Target, the head decoration protein from Fusobacteriaceae (possibly a single domain of it): MASFERKSYTQERGIKRIQGDMKVVLGKEEVTLETYTALAQSKTDGKFYKYVPGDADKGIIIGLYTGDKIVLTAAGKDVLGTITTQAIVGKEDIKGIDFGTDFTAITQLKQSGIIIVDTIDGTEEA

Starting minibinder, 63 residues: MSEFQWQMALRLHMQMAPAIEAKFAKKKNPSPEDIEEYIDDMELLEEAVRENYREYLRDLAAQ

In silico complex, binder last:
Amino acid sequence: MASFERKSYTQERGIKRIQGDMKVVLGKEEVTLETYTALAQSKTDGKFYKYVPGDADKGIIIGLYTGDKIVLTAAGKDVLGTITTQAIVGKEDIKGIDFGTDFTAITQLKQSGIIIVDTIDGTEEA
Amino acid sequence: MSEFQWQMALRLHMQMAPAIEAKFAKKKNPSPEDIEEYIDDMELLEEAVRENYREYLRDLAAQ
């Protein structure tokens, strides 16, 4: 059988494979986290926040947020969220990273266990 | 959750617990709000660890 050349195959460019998730504590901040937003662990409180490139506290990506879209506030309370540190994803599915200006992000994701694929046409699957 | 993922989750949470303790230890005369924050932080951390462990055990038992 030829690889997935149908429209559904095209709509799934940037293959996603999430190999489980884990519960983490999301810290207070004024941000909306969409599914697959890159998160960093704060070096000062150990809680999870949206990744900030080059930041001394939140500048190292640990994983991708895997929950439903959530609106966090600085005045709110800490909540549990979920992340994955093992996945195969396309760049277009990851939120919170500008790959055109943040040249370290792919390596950081790989070191966490997240493998980035540019586009997989599915020519190698059955 | 695999054993590797469980160990990773533990490692991540091990960074949070010392931070909570260090933050509270710096308060010479902690206010009621400081004490409540410490308790809330510790309870949320414990809940995260417990939920991760339950998922690990559940997946292990399903093998």

The site combines strands and loops. The target's Met22, Val25, Phe48, Ile62 and Leu80 offer nonpolar surface, while Gln41, Gln86 and the backbone of Lys23 offer hydrogen bonds, and Asp45, Lys47 and Asp78 add charge. The binder covers this surface with two helices. Helix 1 runs from the target's Met22 and Gln86 toward its Asp45, and helix 2 lies over its Lys23, Val25 and Leu80.

Every structure and effect here is predicted, and none rests on a measurement. Each round makes substitutions in the template, the best design so far, and is judged against it.

## Round 1: F4M/H13K/K28G/E47Q

The predicted change in binding for F4M/H13K/K28G/E47Q is a decrease. The binder's His13 hydrogen-bonds to the backbone of target Lys23 and rests against Val24, whereas Lys13 finds no lasting partner. The other substituted positions keep their roles, but binder Gln5 and Leu12 lose hydrogen bonds, and Leu12 leaves target Ile62. Position 13 is a plausible cause, though it is not isolated here.

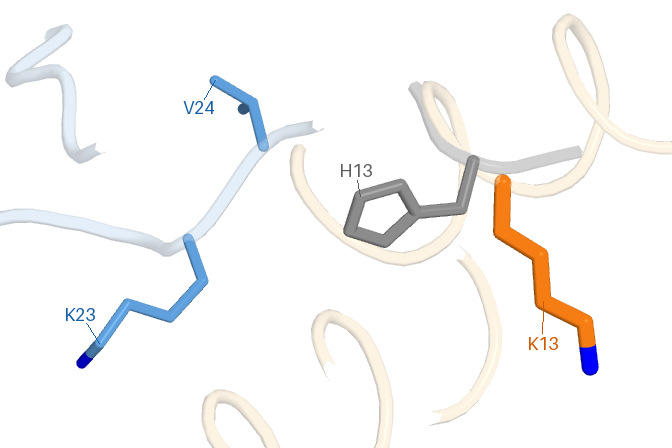
H13K beside target Lys23 and Val24, with the old side chain in gray, the new one in orange and the target's residues in blue. Dashes in these pictures mark polar contacts in a single prediction; the text counts only contacts that most of the models share.

## Round 2: I20L

Here's what I20L does to this binder: it leaves predicted affinity about the same. Ile20, in helix 1, has no steady contact with the target, and leucine only grazes the target's Asp45 and Lys47. Exchanging similar side chains at the rim seems to matter little, and the template keeps isoleucine.

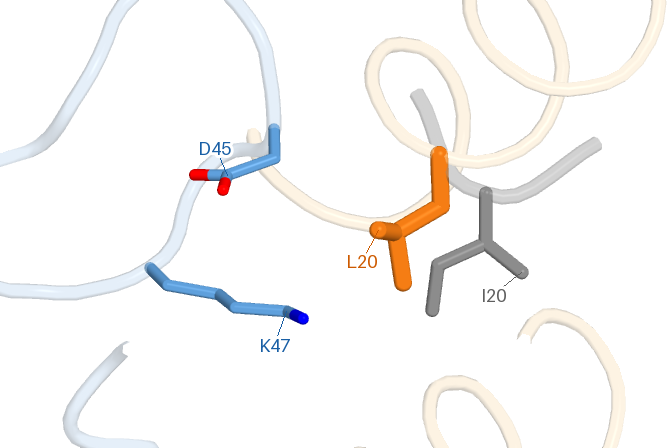
I20L beside target Asp45 and Lys47.

## Round 3: L44F

The L44F variant looks like a far worse binder than the template in the prediction. Leu44, in helix 2, nestles among the target's Val25, Asp78, Val79 and Leu80. With phenylalanine, the binder cannot be placed reliably. Both residues are hydrophobic, so the ring's size and rigidity are the likely trouble.

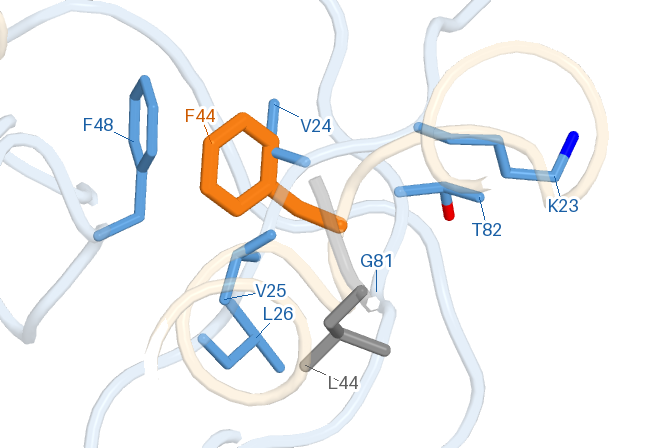
L44F laid onto the template's pose, near target Val24, Val25, Leu26 and Phe48.

## Round 4: N52T

Swapped into the template, N52T is predicted to impair binding. Asn52, in helix 2, lies against the target's Met22 and Lys23 and hydrogen-bonds to the latter's backbone. The variant's binding mode is uncertain, but threonine's shorter, branched side chain may be unable to reach that backbone as the amide does.

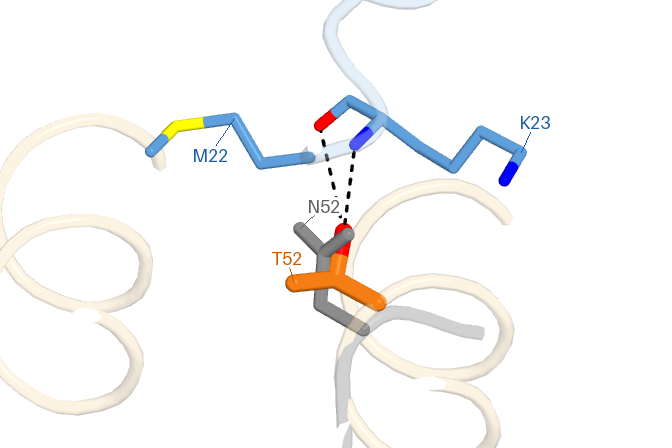
N52T beside target Met22 and Lys23.

## Round 5: H13W/M16H/E47I/E55Y

For H13W/M16H/E47I/E55Y, the computed change in binding is a large decrease. In the template, His13 bonds to the target's backbone, Met16 covers target Val25, Gly46 and Lys47, Glu47 meets target Leu80, and Glu55 brushes target Lys23. No dependable complex emerges for the variant. Bulk at 13 or polarity at 16 could be responsible, but the effects cannot be separated.

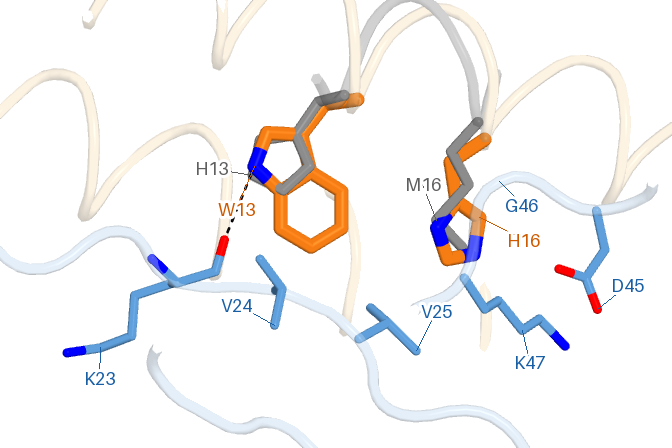
M16H and H13W with target Lys23 to Val25 and Asp45 to Lys47.

## Round 6: M1I/L12S/H13I/A48Y

Here's what M1I/L12S/H13I/A48Y does: it sharply lowers predicted affinity. All four positions touch the target in the template, and the variant has no clear docking position. Serine is too small and polar to replace Leu12 against target Phe48 and Ile62, isoleucine lacks His13's hydrogen-bonding groups, and tyrosine adds bulk beside target Lys23. Any of these may contribute, as may the change at position 1, next to target Met22.

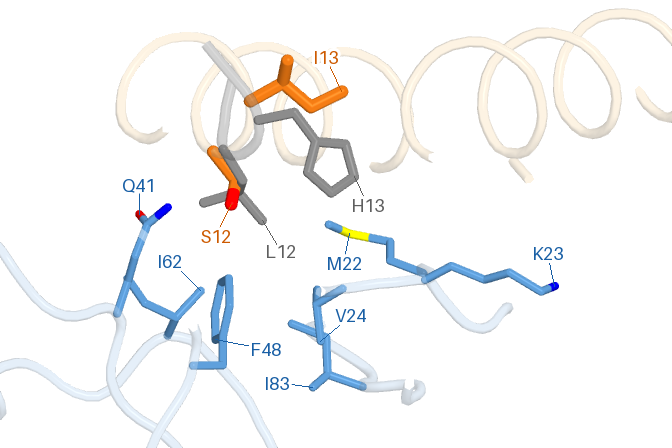
L12S and H13I with target Lys23, Val24, Gln41, Phe48 and Ile62.

## Round 7: Q5E/A9N/L12N/H13F

As modelled, the Q5E/A9N/L12N/H13F variant looks like a worse binder than the template. Position 5 trades hydrogen bonds with target Gln19 and Gln86 for one with Thr85, and Asn9 only skims target Met22. Asn12 bonds to target Gln41 but gives up Phe48 and Ile62, while Phe13 holds no stable contact. Binder Asp40 gains a salt bridge to target Lys77 as binder Asp41 loses its bridge to target Lys47. The new polar contacts apparently do not repay the combined losses.

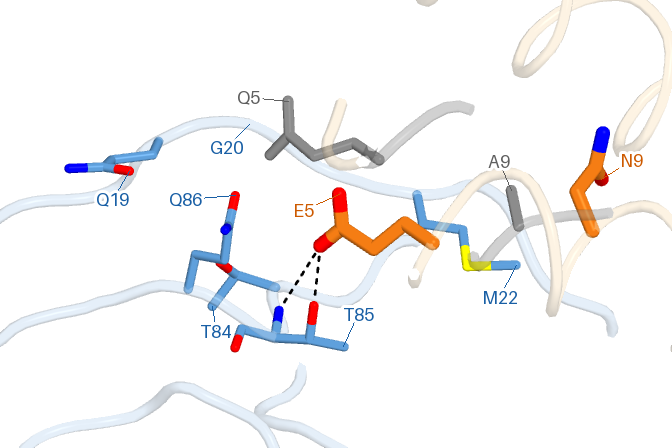
Q5E and A9N with target Gln19, Met22, Thr85 and Gln86.

## Round 8: Q7R/E47Q/V49F/N52D

Introduced into the template, Q7R/E47Q/V49F/N52D severely impairs predicted binding. No trustworthy pose results. Aspartate at 52 cannot donate a hydrogen bond as asparagine can, which may cost the link to the backbone of target Lys23. Binder Gln7 and Val49 have no steady target contacts and Glu47 rests on target Leu80, but those substitutions could also play a part.

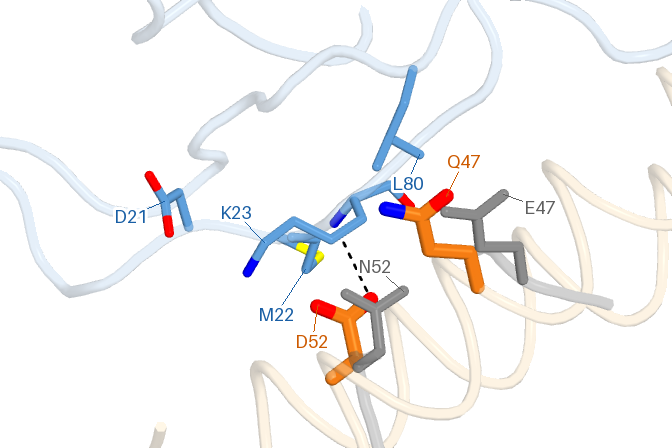
N52D and E47Q with target Asp21, Met22, Lys23 and Leu80.

## Round 9: M16Q

The expected effect of M16Q on binding is a large decrease. Met16, in helix 1, spreads over the target's Val25, Gly46 and Lys47, and the variant has no well-defined placement. Glutamine is about as long as methionine, which suggests that this patch needs nonpolar character as well as reach.

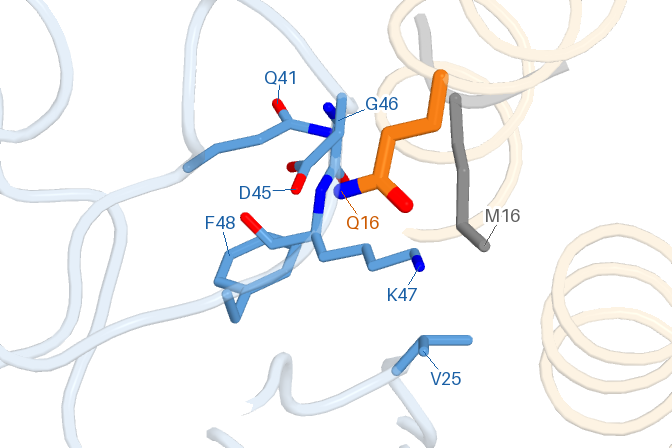
M16Q laid onto the template's pose, near target Val25, Gly46, Lys47 and Phe48.

## Round 10: N52L

Here's what N52L does to this binder: it greatly lowers modelled affinity. Leucine resembles asparagine in size, but its side chain cannot hydrogen-bond to the backbone of target Lys23. The complex is again uncertain. Together with N52T, this points to a need for a precisely placed amide.

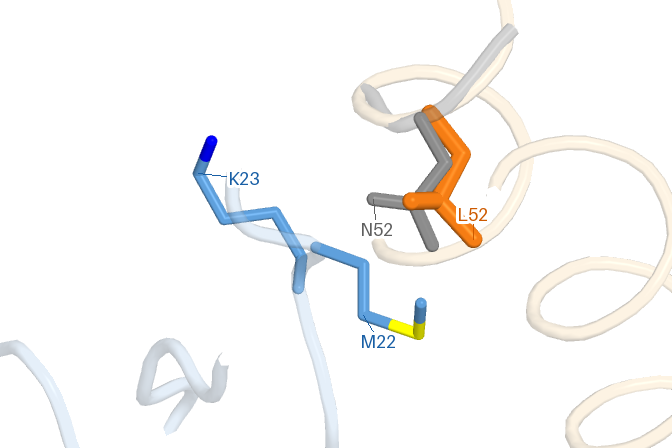
N52L laid onto the template's pose, beside target Met22 and Lys23.

## Round 11: A48D

The A48D variant is predicted to be a much poorer binder than the template. Ala48, in helix 2, sets its methyl group against target Lys23. An acid might seem a good partner for that lysine, yet no reliable pose appears. The spot is probably too close-fitting for a larger, charged group that prefers to stay hydrated.

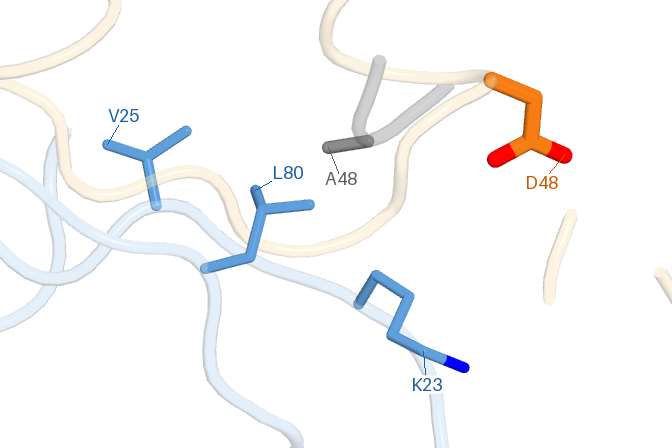
A48D laid onto the template's pose, near target Lys23, Val25 and Leu80.

## Round 12: H13Q

Swapped into the template, H13Q strongly boosts predicted binding. Like histidine, Gln13 lies against target Val24, but its hydrogen bond goes to the backbone of Val25 instead of Lys23. A flexible amide may meet this strand with better geometry than a rigid ring can. H13Q is carried forward.

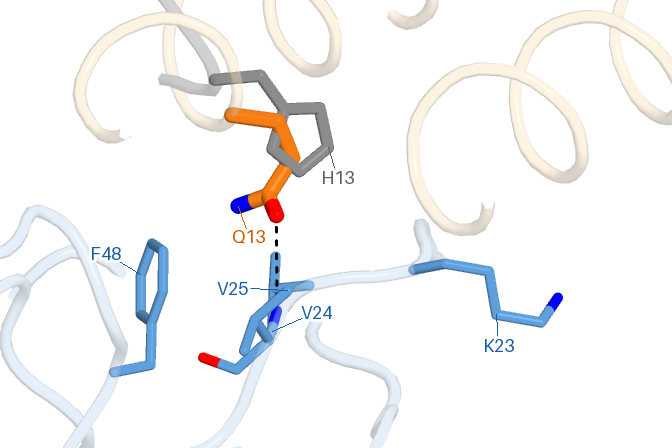
H13Q with target Lys23, Val24, Val25 and Phe48.

## Round 13: P18E/I20L/K23R/K28G

The predicted change in binding for P18E/I20L/K23R/K28G is an increase. Leu20 now leans on target Asp45, the binder's Arg23 approaches the like-charged target Lys47, and Glu18 and Gly28 stay off the interface. Elsewhere, binder Phe4 settles against target Gln86 and binder Glu51 forms a salt bridge with target Lys23, while Gln13 and Gln15 loosen from target Val24 and Gln41, respectively.

Removing a proline may steady helix 1, and I20L alone was neutral earlier, but no single substitution can take the credit. All four join the template.

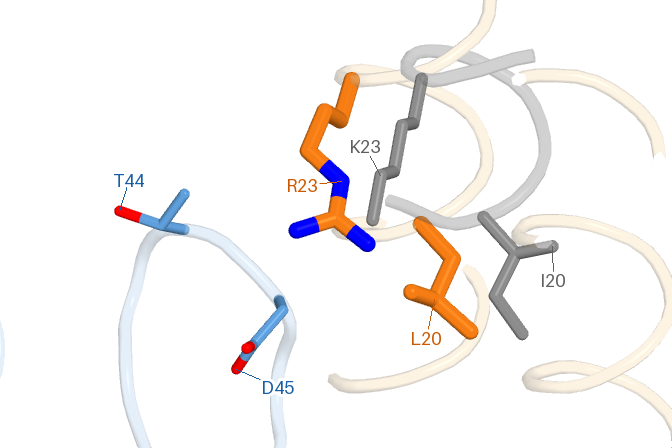
K23R and I20L with target Thr44 and Asp45.

## Round 14: L12Q/L44I/A48S/N52L

Here's what L12Q/L44I/A48S/N52L does: it lowers computed affinity steeply. The variant cannot be docked with any certainty. N52L was very costly alone and may suffice to explain this. The others put polar groups at the binder's nonpolar positions 12 and 48 and reshape the side chain facing target Val25 and Leu80.

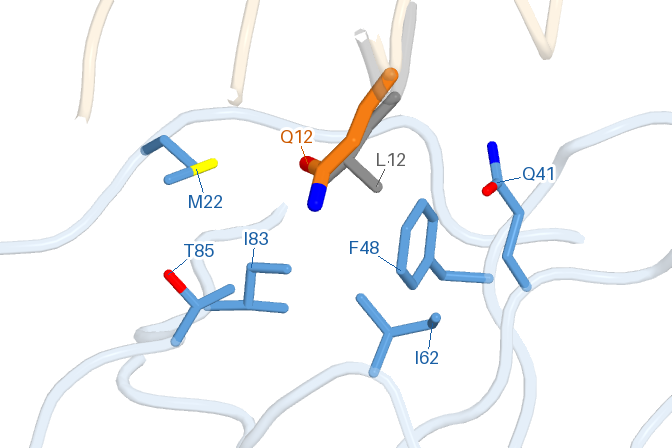
L12Q laid onto the template's pose, near target Gln41, Phe48, Ile62 and Ile83.

## Round 15: A48Y

In the prediction, the A48Y variant looks like a far worse binder than the template. Tyrosine extends alanine's contact with target Lys23 to Val24 and Val25, while binder Glu51 loses its salt bridge. These contacts do not explain so large a drop; the ring may hinder the close approach of helix 2. Touching more of the target need not mean fitting it better.

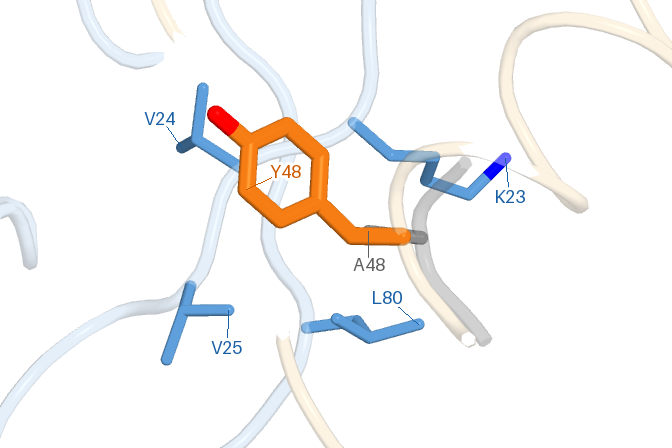
A48Y with target Lys23, Val24, Val25 and Leu80.

## Round 16: L44F

Placed in the current template, L44F is predicted to impair binding severely. Leu44 still sits against target Val25, Asp78 and Leu80, and phenylalanine leaves the pose unresolved, as in round 3. The intervening substitutions evidently make no room for a ring here.

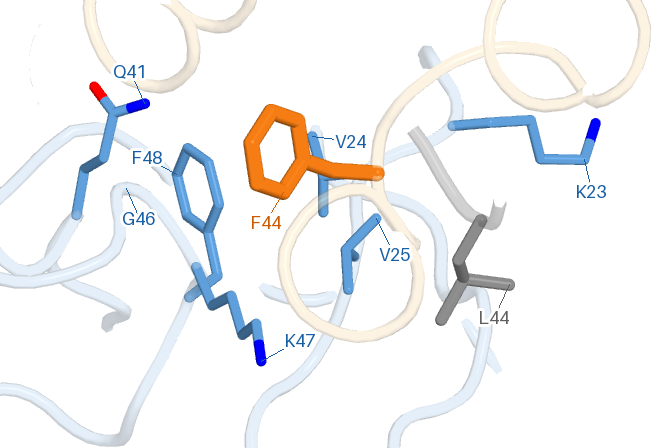
L44F laid onto the template's pose, near target Val25, Gly46, Lys47 and Phe48.

## Round 17: Q15N

For Q15N, the modelled change in binding is an increase. Gln15, in helix 1, makes only glancing contact with target Gln41, whereas Asn15 sits against it and forms a hydrogen bond. Shortening the side chain by one carbon seems to put the amide at a better distance. The gain comes despite the loss of binder Glu51's salt bridge, and Q15N enters the template.

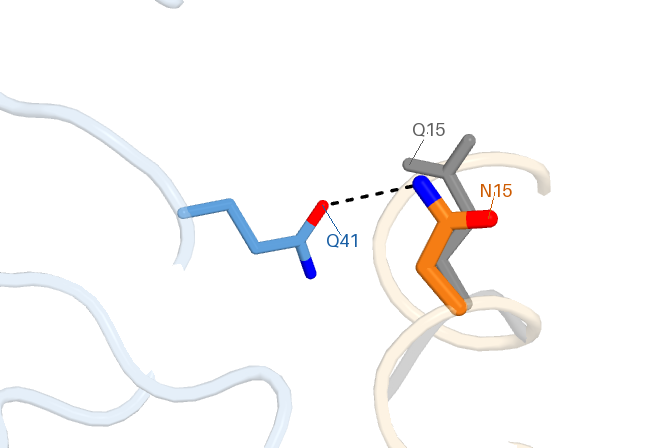
Q15N beside target Gln41.

## Round 18: A48G

Here's what A48G does to this binder: it greatly reduces expected affinity. Glycine removes the methyl group that meets target Lys23 and may also destabilize helix 2, and no convincing complex forms. With aspartate and tyrosine also faring badly, alanine appears closely matched to this space.

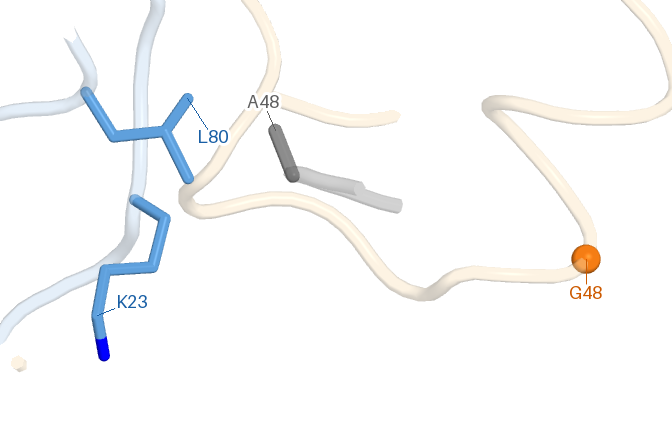
A48G laid onto the template's pose, near target Lys23 and Leu80.

## Round 19: L20K

The L20K variant is predicted to bind far worse than the template. Lys20 keeps leucine's contact with target Asp45 but forms no salt bridge there, and it brings a positive charge close to target Lys47. Repulsion is a plausible cause, although binder Arg23 is no longer near that lysine. Binder Glu51's salt bridge returns without rescuing the variant, and Leu20 stays.

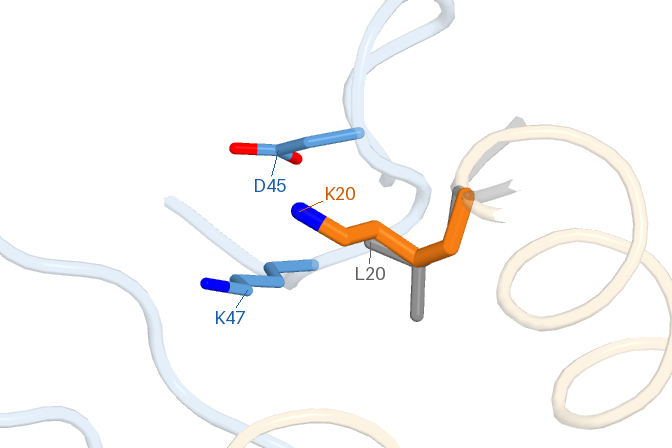
L20K beside target Asp45 and Lys47.

## The final design and what the target wants

The best design carries H13Q/Q15N/P18E/I20L/K23R/K28G. Its interface is modelled with confidence, and it is predicted to bind far better than the starting design.

Final sequence: MSEFQWQMALRLQMNMAEALEARFAKKGNPSPEDIEEYIDDMELLEEAVRENYREYLRDLAAQ

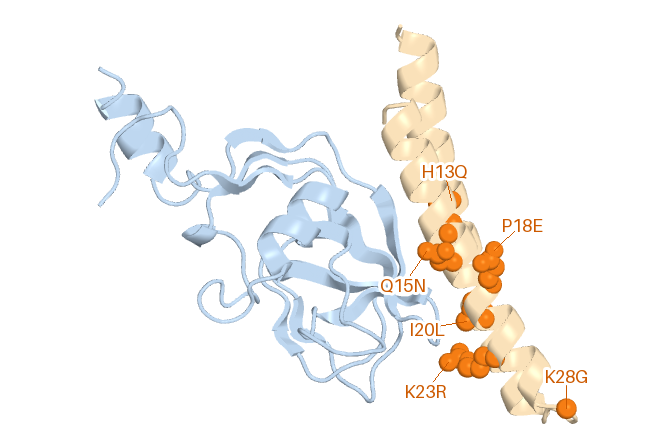
The whole final complex, with the target in pale blue, the binder in pale orange and the side chains that differ from the start as orange spheres.

The predictions favor a closely fitted nonpolar core: binder Met16 over target Val25, Gly46 and Lys47, Leu44 against target Val25 and Leu80, and Ala48 against target Lys23. Binder Leu12, on target Phe48 and Ile62, probably belongs with them, though it is changed only in combinations. Around this core, the binder's Met1, Met8 and Ala9 cover target Met22, its Gln5 bonds to target Gln19 and Gln86, and its Asp41 pairs with target Lys47.

They also favor amides of suitable length: Asn52 for the backbone of target Lys23, Asn15 for target Gln41, and glutamine at 13. Gln13 bonds to the backbone of target Val25 when introduced, but that bond is not among the final design's steady contacts, so the reason for its benefit remains tentative.

The substitutions to avoid, on these predictions, are glutamine at 16, phenylalanine at 44, anything larger or smaller than alanine at 48, loss of the amide at 52, and lysine at 20. The salt bridge from binder Glu51 to target Lys23 comes and goes without tracking the outcome, so snug packing and well-placed hydrogen bonds appear to be the better guides.